The starting design was a 118-residue nanobody modelled against DCS88_10350, a UPF0125 protein from Alphaproteobacteria.

Target: MKVSVAYAEPKKQMVLDVDVDEGASAVVAIERSGILARIPQINLAESKIGIFGKLIKPEQVLSPGDRLEIYRPALGKPPKKDRAAKEVAAEE

Starting nanobody: QVQLVESGGGLVRPGGSLRLSCAASGSISRILVMGWYRQAPGKQRELVARIGSFGNTNYADSVKGRFTISRDNAKNAVYLQMNSLKPEDTAVYYCNAQTYPGGFASYWGQGTQVTVSS

The predicted pose of the binder on its target:
């Protein structure tokens, strides 16, 4: 099935079409699209994702023609420092 | 938890080559993208190269044609072949990975020093 993955920058939007198996999740579509390599600014740990403006979880199963959007971090918020190992442990 | 360990740094003369390796270990189920960043003294960390799990790549303009990123998904490892090294490539090189599940997470290695000097 065909879906798309988009990342919205202030002046332009990147949209990648991707073929995934039926029942594929949002995570699978992001991975197969190649957008994470193509747009190195994307940090999924600091981003939210959605479909048609509605926030979804990474495990959300997609439908044909869905446009998955990766949102930038909240407006006006400075970029997070990298704290991956400590922050992950603290959430347990 | 995921740990990233870099290796392969060192001292090399201009025009020389080095190969960096980074292996991920720990509680790993999926690594969505891996890459290399570098930081020279007094500068901000900058992208060198990234590679997705299906092999698509992105390189900084300053290293295109000289550096090659590759990935071994079975070993959860990423490599950087650095050829035609220049003094400007001197930096600490950091491995990065973005992972799932348990939420999205980003992990960094401790870095490996690359010094290009005559």
């Amino acid at each position: 099935m065909k879906v798309s993955v988009a990342y919205a920058e202030p002046k332009k939007q990147m949209v990648l079409d991707v073929d995934v198996d039926e029942g594929a999740s949002a995570v699978v579509a992001i991975e197969r699209s190649g957008i994470l390599a193509r747009i190195p600014q994307i940090n999924l740990a600091e981003s939210k994702i959605g479909i048609f403006g509605k926030l979804i979880k990474p495990e959300q199963v997609l439908s044909p023609g869905d446009r998955l959007e990766i949102y930038r971090p909240a407006l006006g918020k400075p970029p997070k420092k990298d704290r991956a190992a400590k922050e992950v442990a603290a959430e347990e | 938890q995921v740990q990233l360990v870099e290796s392969g740094g060192g001292l090399v003369r201009p025009g020389g080559s080095l190969r960096l390796s980074c292996a991920a270990s720990g509680s790993i189920s999926r690594i969505l993208v891996m890459g290399w960043y570098r930081q020279a003294p007094g500068k901000q960390r900058e992208l060198v190269a990234r590679i997705g799990s299906f092999g698509n790549t992105n390189y900084a303009d300053s290293v295109k044609g000289r550096f090659t990123i590759s990935r071994d998904n079975a070993k959860n490892a990423v490599y950087l072949q650095m050829n035609s090294l220049k003094p400007e490539d001197t930096a600490v090189y950091y491995c990065n990975a973005q992972t799932y599940p348990g939420g999205f997470a980003s992990y960094w290695g401790q870095g490996t020093q690359v010094t290009v000097s005559s």

Residues are numbered sequentially along each chain, not by an antibody scheme. All structures and binding effects described here were computed, and none was measured.

The nanobody lay across a helical stretch of the target and the neighbouring loops. CDR1 and CDR2 gathered around the target's Glu31, Leu36 and Ala37, while framework Leu47 rested on its Pro40. CDR3 covered the target's Val27, Leu44 and Pro58 and hydrogen-bonded to the backbone of its 42–44 loop.

## Step 1: F104N

The binder's Phe104, in CDR3, packed against the target's Val27, Leu44 and Pro58. With asparagine there, predicted affinity fell sharply, and the complex could not be modelled with confidence. A small polar amide is probably a poor substitute for a ring on such a hydrophobic patch.

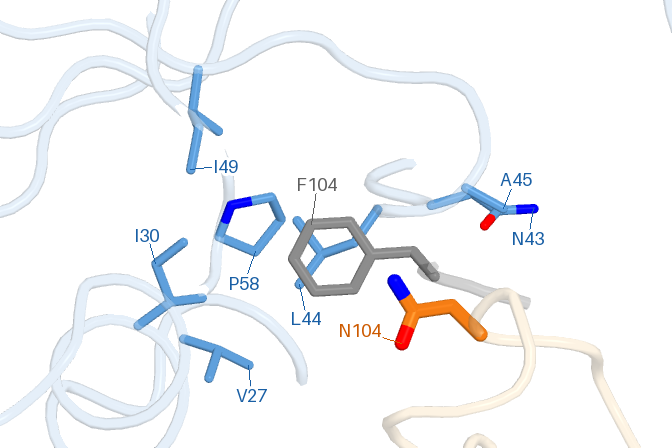
F104N near the target's Val27, Leu44 and Pro58, with the old side chain gray, the new one orange and target residues blue. These views use one predicted model apiece and draw its polar contacts as dashes; the text follows the consensus of the predictions, so the two can differ.

## Step 2: L32D

Leu32, in CDR1, leaned on the target's Glu31 and Leu36. The aspartate variant was predicted to bind far worse and had no reliable pose. It likely gave up hydrophobic packing while also bringing a negative charge close to Glu31.

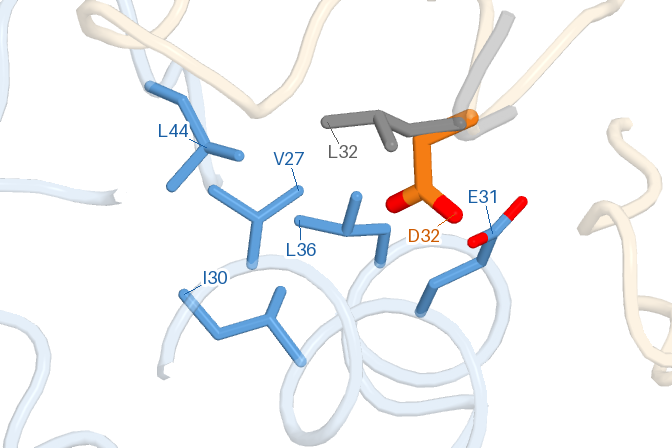
L32D laid onto the parent's pose, near the target's Glu31 and Leu36.

## Step 3: L32G

The same leucine, with its contacts to the target's Glu31 and Leu36, was changed to glycine. This was predicted to be strongly deleterious, again leaving the placement uncertain. Since glycine adds no charge, the two results together suggest that the leucine's packing itself mattered.

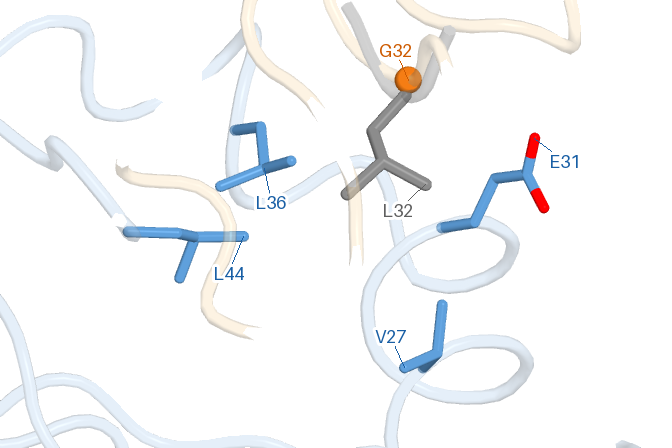
L32G laid onto the parent's pose, near the target's Val27, Glu31 and Leu36.

## Step 4: G103I

Gly103, in CDR3, had no consistent contact with the target. Isoleucine was predicted to be beneficial, and this variant became the parent. The new side chain made no lasting contact either, so the interface does not explain the gain. A branched residue might restrict the loop next to the binder's Phe104.

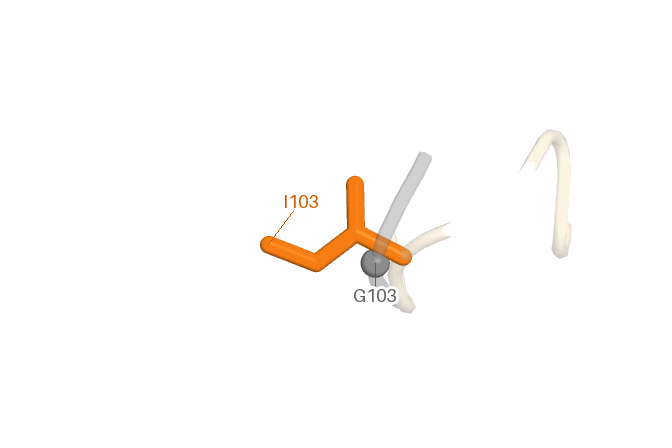
G103I, with no target residue close enough to be drawn.

## Step 5: I31S

The binder's Ile31, in CDR1, only grazed the target's Glu31. Predicted affinity fell with serine, whose contact with that glutamate was just as marginal. The cause is unclear, though isoleucine may help support the loop between the binder's Arg30 and Leu32.

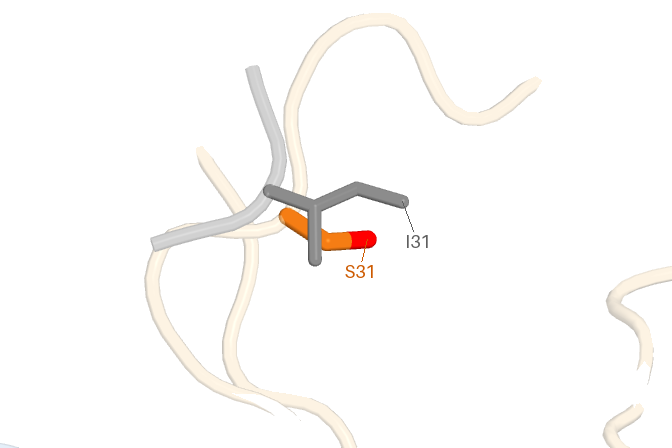
I31S, with no target residue near enough to appear.

## Step 6: G52Y

Gly52, in CDR2, lightly brushed the target's Ala37. Tyrosine was predicted to be very harmful, and no convincing complex emerged. The binder's backbone probably runs too close to the target here to admit a large ring.

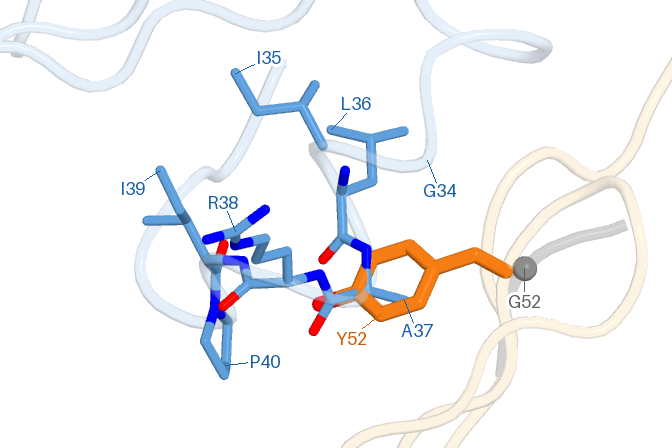
G52Y laid onto the parent's pose, beside the target's Gly34 through Pro40.

## Step 7: G102N

Gly102, in CDR3, made glancing contact with the target's Glu59. With asparagine, the design was predicted to bind much worse, and its position on the target became uncertain. So faint a contact hardly accounts for this; the loop may need a backbone turn that glycine adopts most easily.

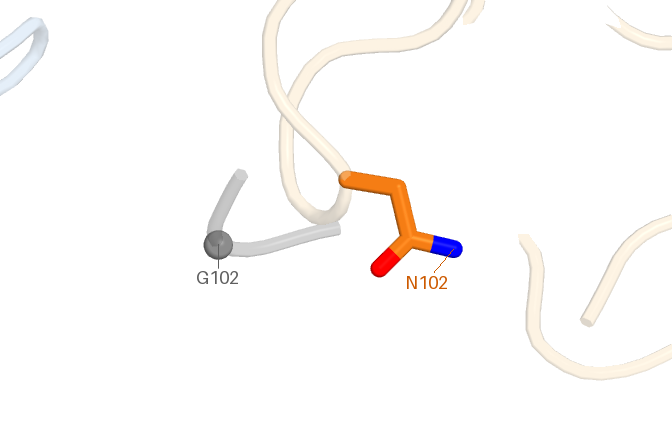
G102N laid onto the parent's pose, with no target residue close enough to show.

## Step 8: F104W

Tryptophan replaced the binder's Phe104, which sat on the target's Val27, Leu44 and Pro58. Predicted affinity fell, though less than with asparagine. The indole kept all three contacts and also reached the target's Ile30 and Ala45. Touching more residues did not help, which suggests a hydrophobic patch better sized for phenylalanine.

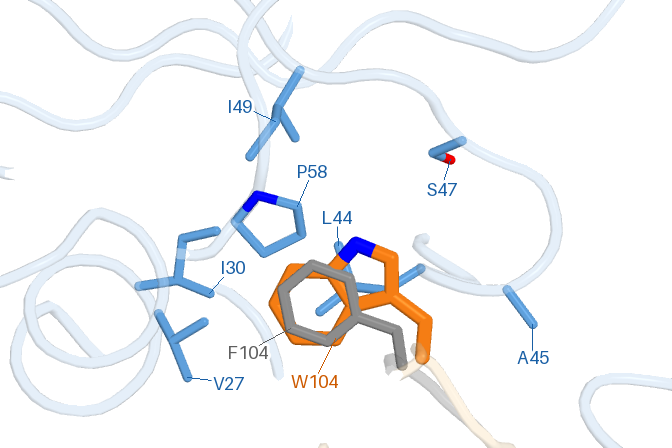
F104W with the parent laid onto the new pose, among the target's Val27, Ile30, Leu44, Ala45 and Pro58.

## Step 9: N58Y

In the parent, Asn58 of CDR2 hydrogen-bonded to the backbone of the target's Ala37 and Arg38. The tyrosine variant was predicted to bind worse. Its ring lay against the target's Pro40, but both hydrogen bonds were gone, and the new packing apparently did not make up for them.

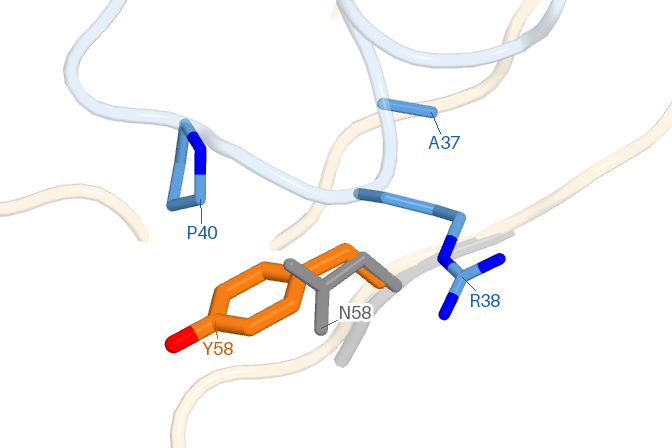
N58Y beside the target's Ala37, Arg38 and Pro40.

## Step 10: S106Y

Ser106, in CDR3, skimmed the target's Asn43 and Ala45. Tyrosine was predicted to be neutral, so the parent stayed. The ring packed on Asn43, and the binder's Phe104 picked up a contact with Ala45. This position seems to lie at the rim, where extra bulk fits but adds little.

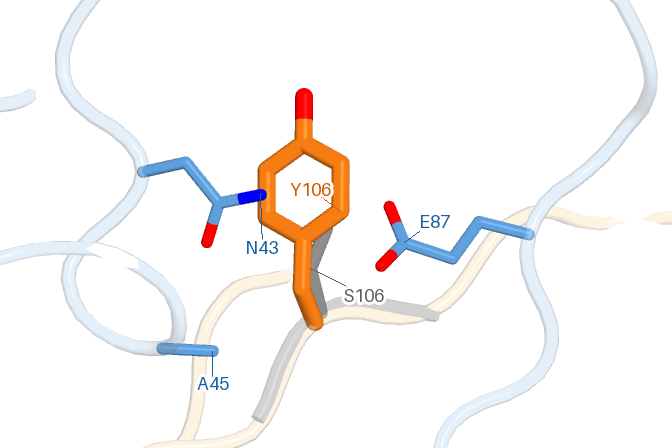
S106Y with the parent laid onto the new pose, near the target's Asn43, Ala45 and Glu87.

## Step 11: Q98Y

Gln98, in CDR3, formed hydrogen bonds with the backbone of the target's Ile42 and Leu44. Predicted affinity dropped steeply with tyrosine, and the model offered no trustworthy binding mode. Glutamine's amide can both donate and accept hydrogen bonds along exposed backbone, an arrangement that a bulky phenol probably cannot reproduce.

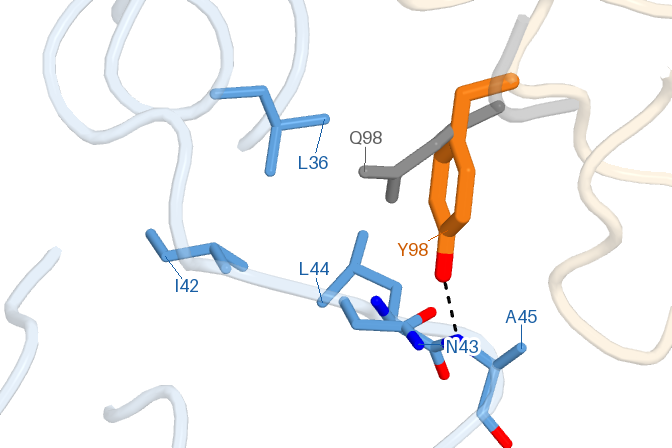
Q98Y beside the target's Leu36, Ile42, Asn43 and Leu44.

## Step 12: N56V

Asn56, in CDR2, packed on the target's Gly34 and hydrogen-bonded to its backbone. With valine the design was predicted to bind better, and the substitution was carried forward alongside G103I. Valine lost the hydrogen bond but packed against the target's Gly34, Ala37 and Arg38. A compact nonpolar group seems to suit this helix surface better than an amide.

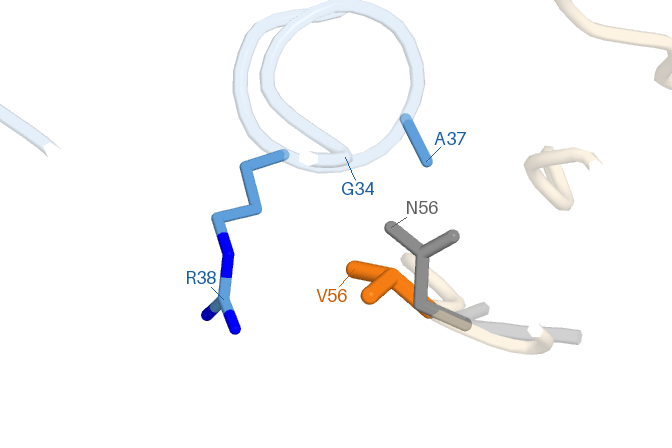
N56V against the target's Gly34, Ala37 and Arg38.

## Step 13: N58D

Aspartate took the place of the binder's Asn58, the partner of the target's Ala37 and Arg38 backbone. The substitution was predicted to be severely deleterious, with no dependable pose. Aspartate has nearly the same shape but cannot donate a hydrogen bond, and its charge would likely face backbone carbonyls. Together with the tyrosine result, this points to a need for the amide.

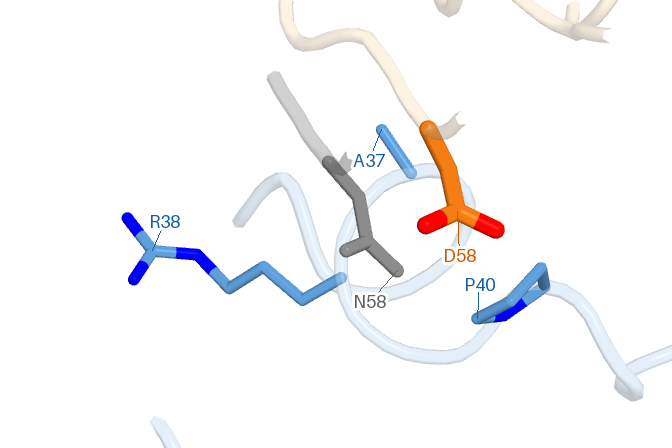
N58D near the target's Ala37, Arg38 and Pro40.

## Step 14: R30H

Arg30, in CDR1, packed on the target's Glu31 and formed a salt bridge with it. Histidine was predicted to be harmful. It still packed on Glu31 and hydrogen-bonded to it, and elsewhere the binder's Leu32, Arg50 and Phe104 gained contacts with the target's Val27, Ala37 and Ala45, respectively. These apparently could not offset the lost charge pair, histidine being shorter and mostly uncharged.

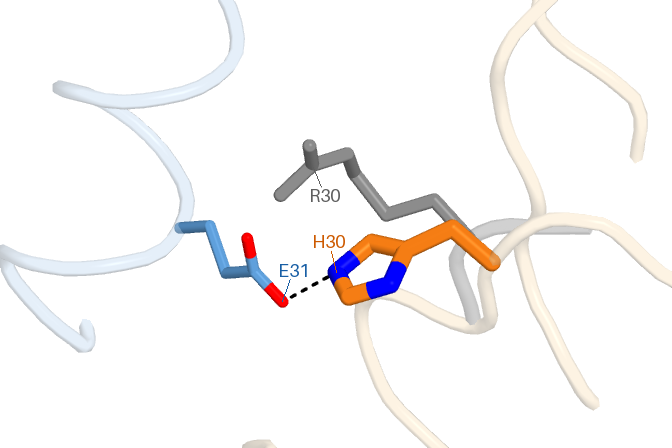
R30H with the parent laid onto the new pose, beside the target's Glu31.

## Step 15: Y100E

Tyr100, in CDR3, lay against the target's Val27, Pro58 and Glu59 and hydrogen-bonded to Glu59. The glutamate variant was predicted to bind far worse and could not be placed with confidence. It probably suffered both from losing the ring's packing and from putting one acid next to another.

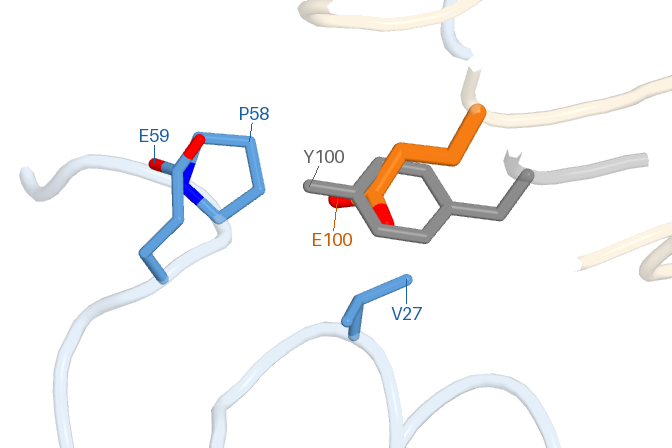
Y100E near the target's Val27, Pro58 and Glu59.

## Step 16: S106T

The binder's Ser106, in light contact with the target's Asn43 and Ala45, was changed to threonine. Predicted affinity was essentially unchanged, and the parent was kept. Threonine made a hydrogen bond to Asn43, but at an exposed rim such a bond may do little more than replace one with water.

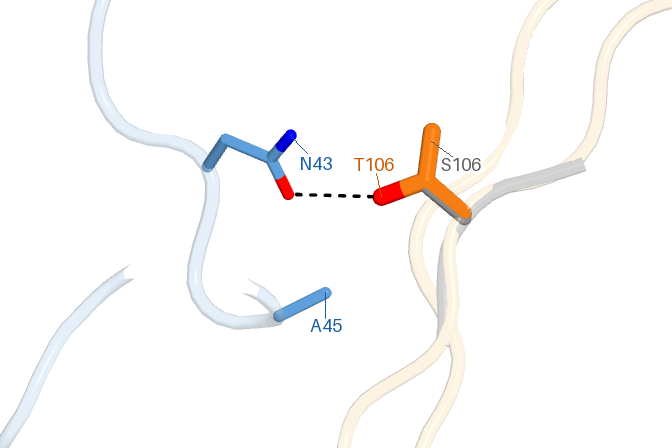
S106T beside the target's Asn43 and Ala45.

## Step 17: P101S

Pro101, in CDR3, had no persistent contact with the target. Serine was predicted to be helpful, and the variant became the new parent. It too stayed clear of the target, so contacts offer no explanation. Removing proline's backbone constraint may have let the neighbouring Tyr100 and Phe104 of the binder settle more comfortably.

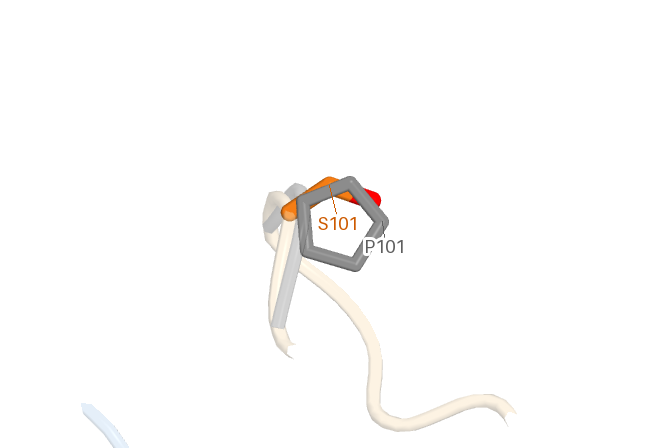
P101S, with no target residue within drawing range.

## The final design

The best design carried N56V+P101S+G103I. It was predicted to bind far better than the starting nanobody, and its interface was modelled with confidence.

Final nanobody: QVQLVESGGGLVRPGGSLRLSCAASGSISRILVMGWYRQAPGKQRELVARIGSFGVTNYADSVKGRFTISRDNAKNAVYLQMNSLKPEDTAVYYCNAQTYSGIFASYWGQGTQVTVSS

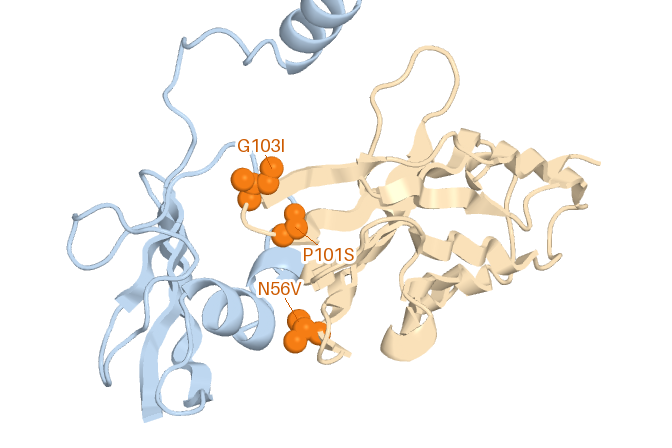
The whole final complex, with the target pale blue, the binder pale orange and the side chains that differ from the start as orange spheres.

## What this target wants

The predictions favored aromatic cover for the target's Val27, Leu44 and Pro58, supplied by the binder's Phe104 and by Tyr100, which also hydrogen-bonded to the target's Glu59. Around the target's Glu31 and Leu36, they favored a positive charge at binder position 30 and leucine's hydrophobic bulk at 32. Exposed target backbone was best met by amides, with Asn58 facing Ala37 and Arg38, and Gln98 facing Ile42 and Leu44. The surface from the target's Gly34 to Arg38 suited a small nonpolar residue at binder position 56. The binder's Val33, Leu47, Arg50, Ser53 and Phe54 also made contacts but were never varied.

The predictions disfavored acids at binder positions 32, 58 and 100, large rings at 52, 58 and 98, and either asparagine or tryptophan at 104. Position 106 tolerated both substitutions tried. Residues with little or no target contact still mattered, perhaps through loop shape: the models preferred keeping the binder's Ile31 and Gly102, and placing serine at 101 and isoleucine at 103.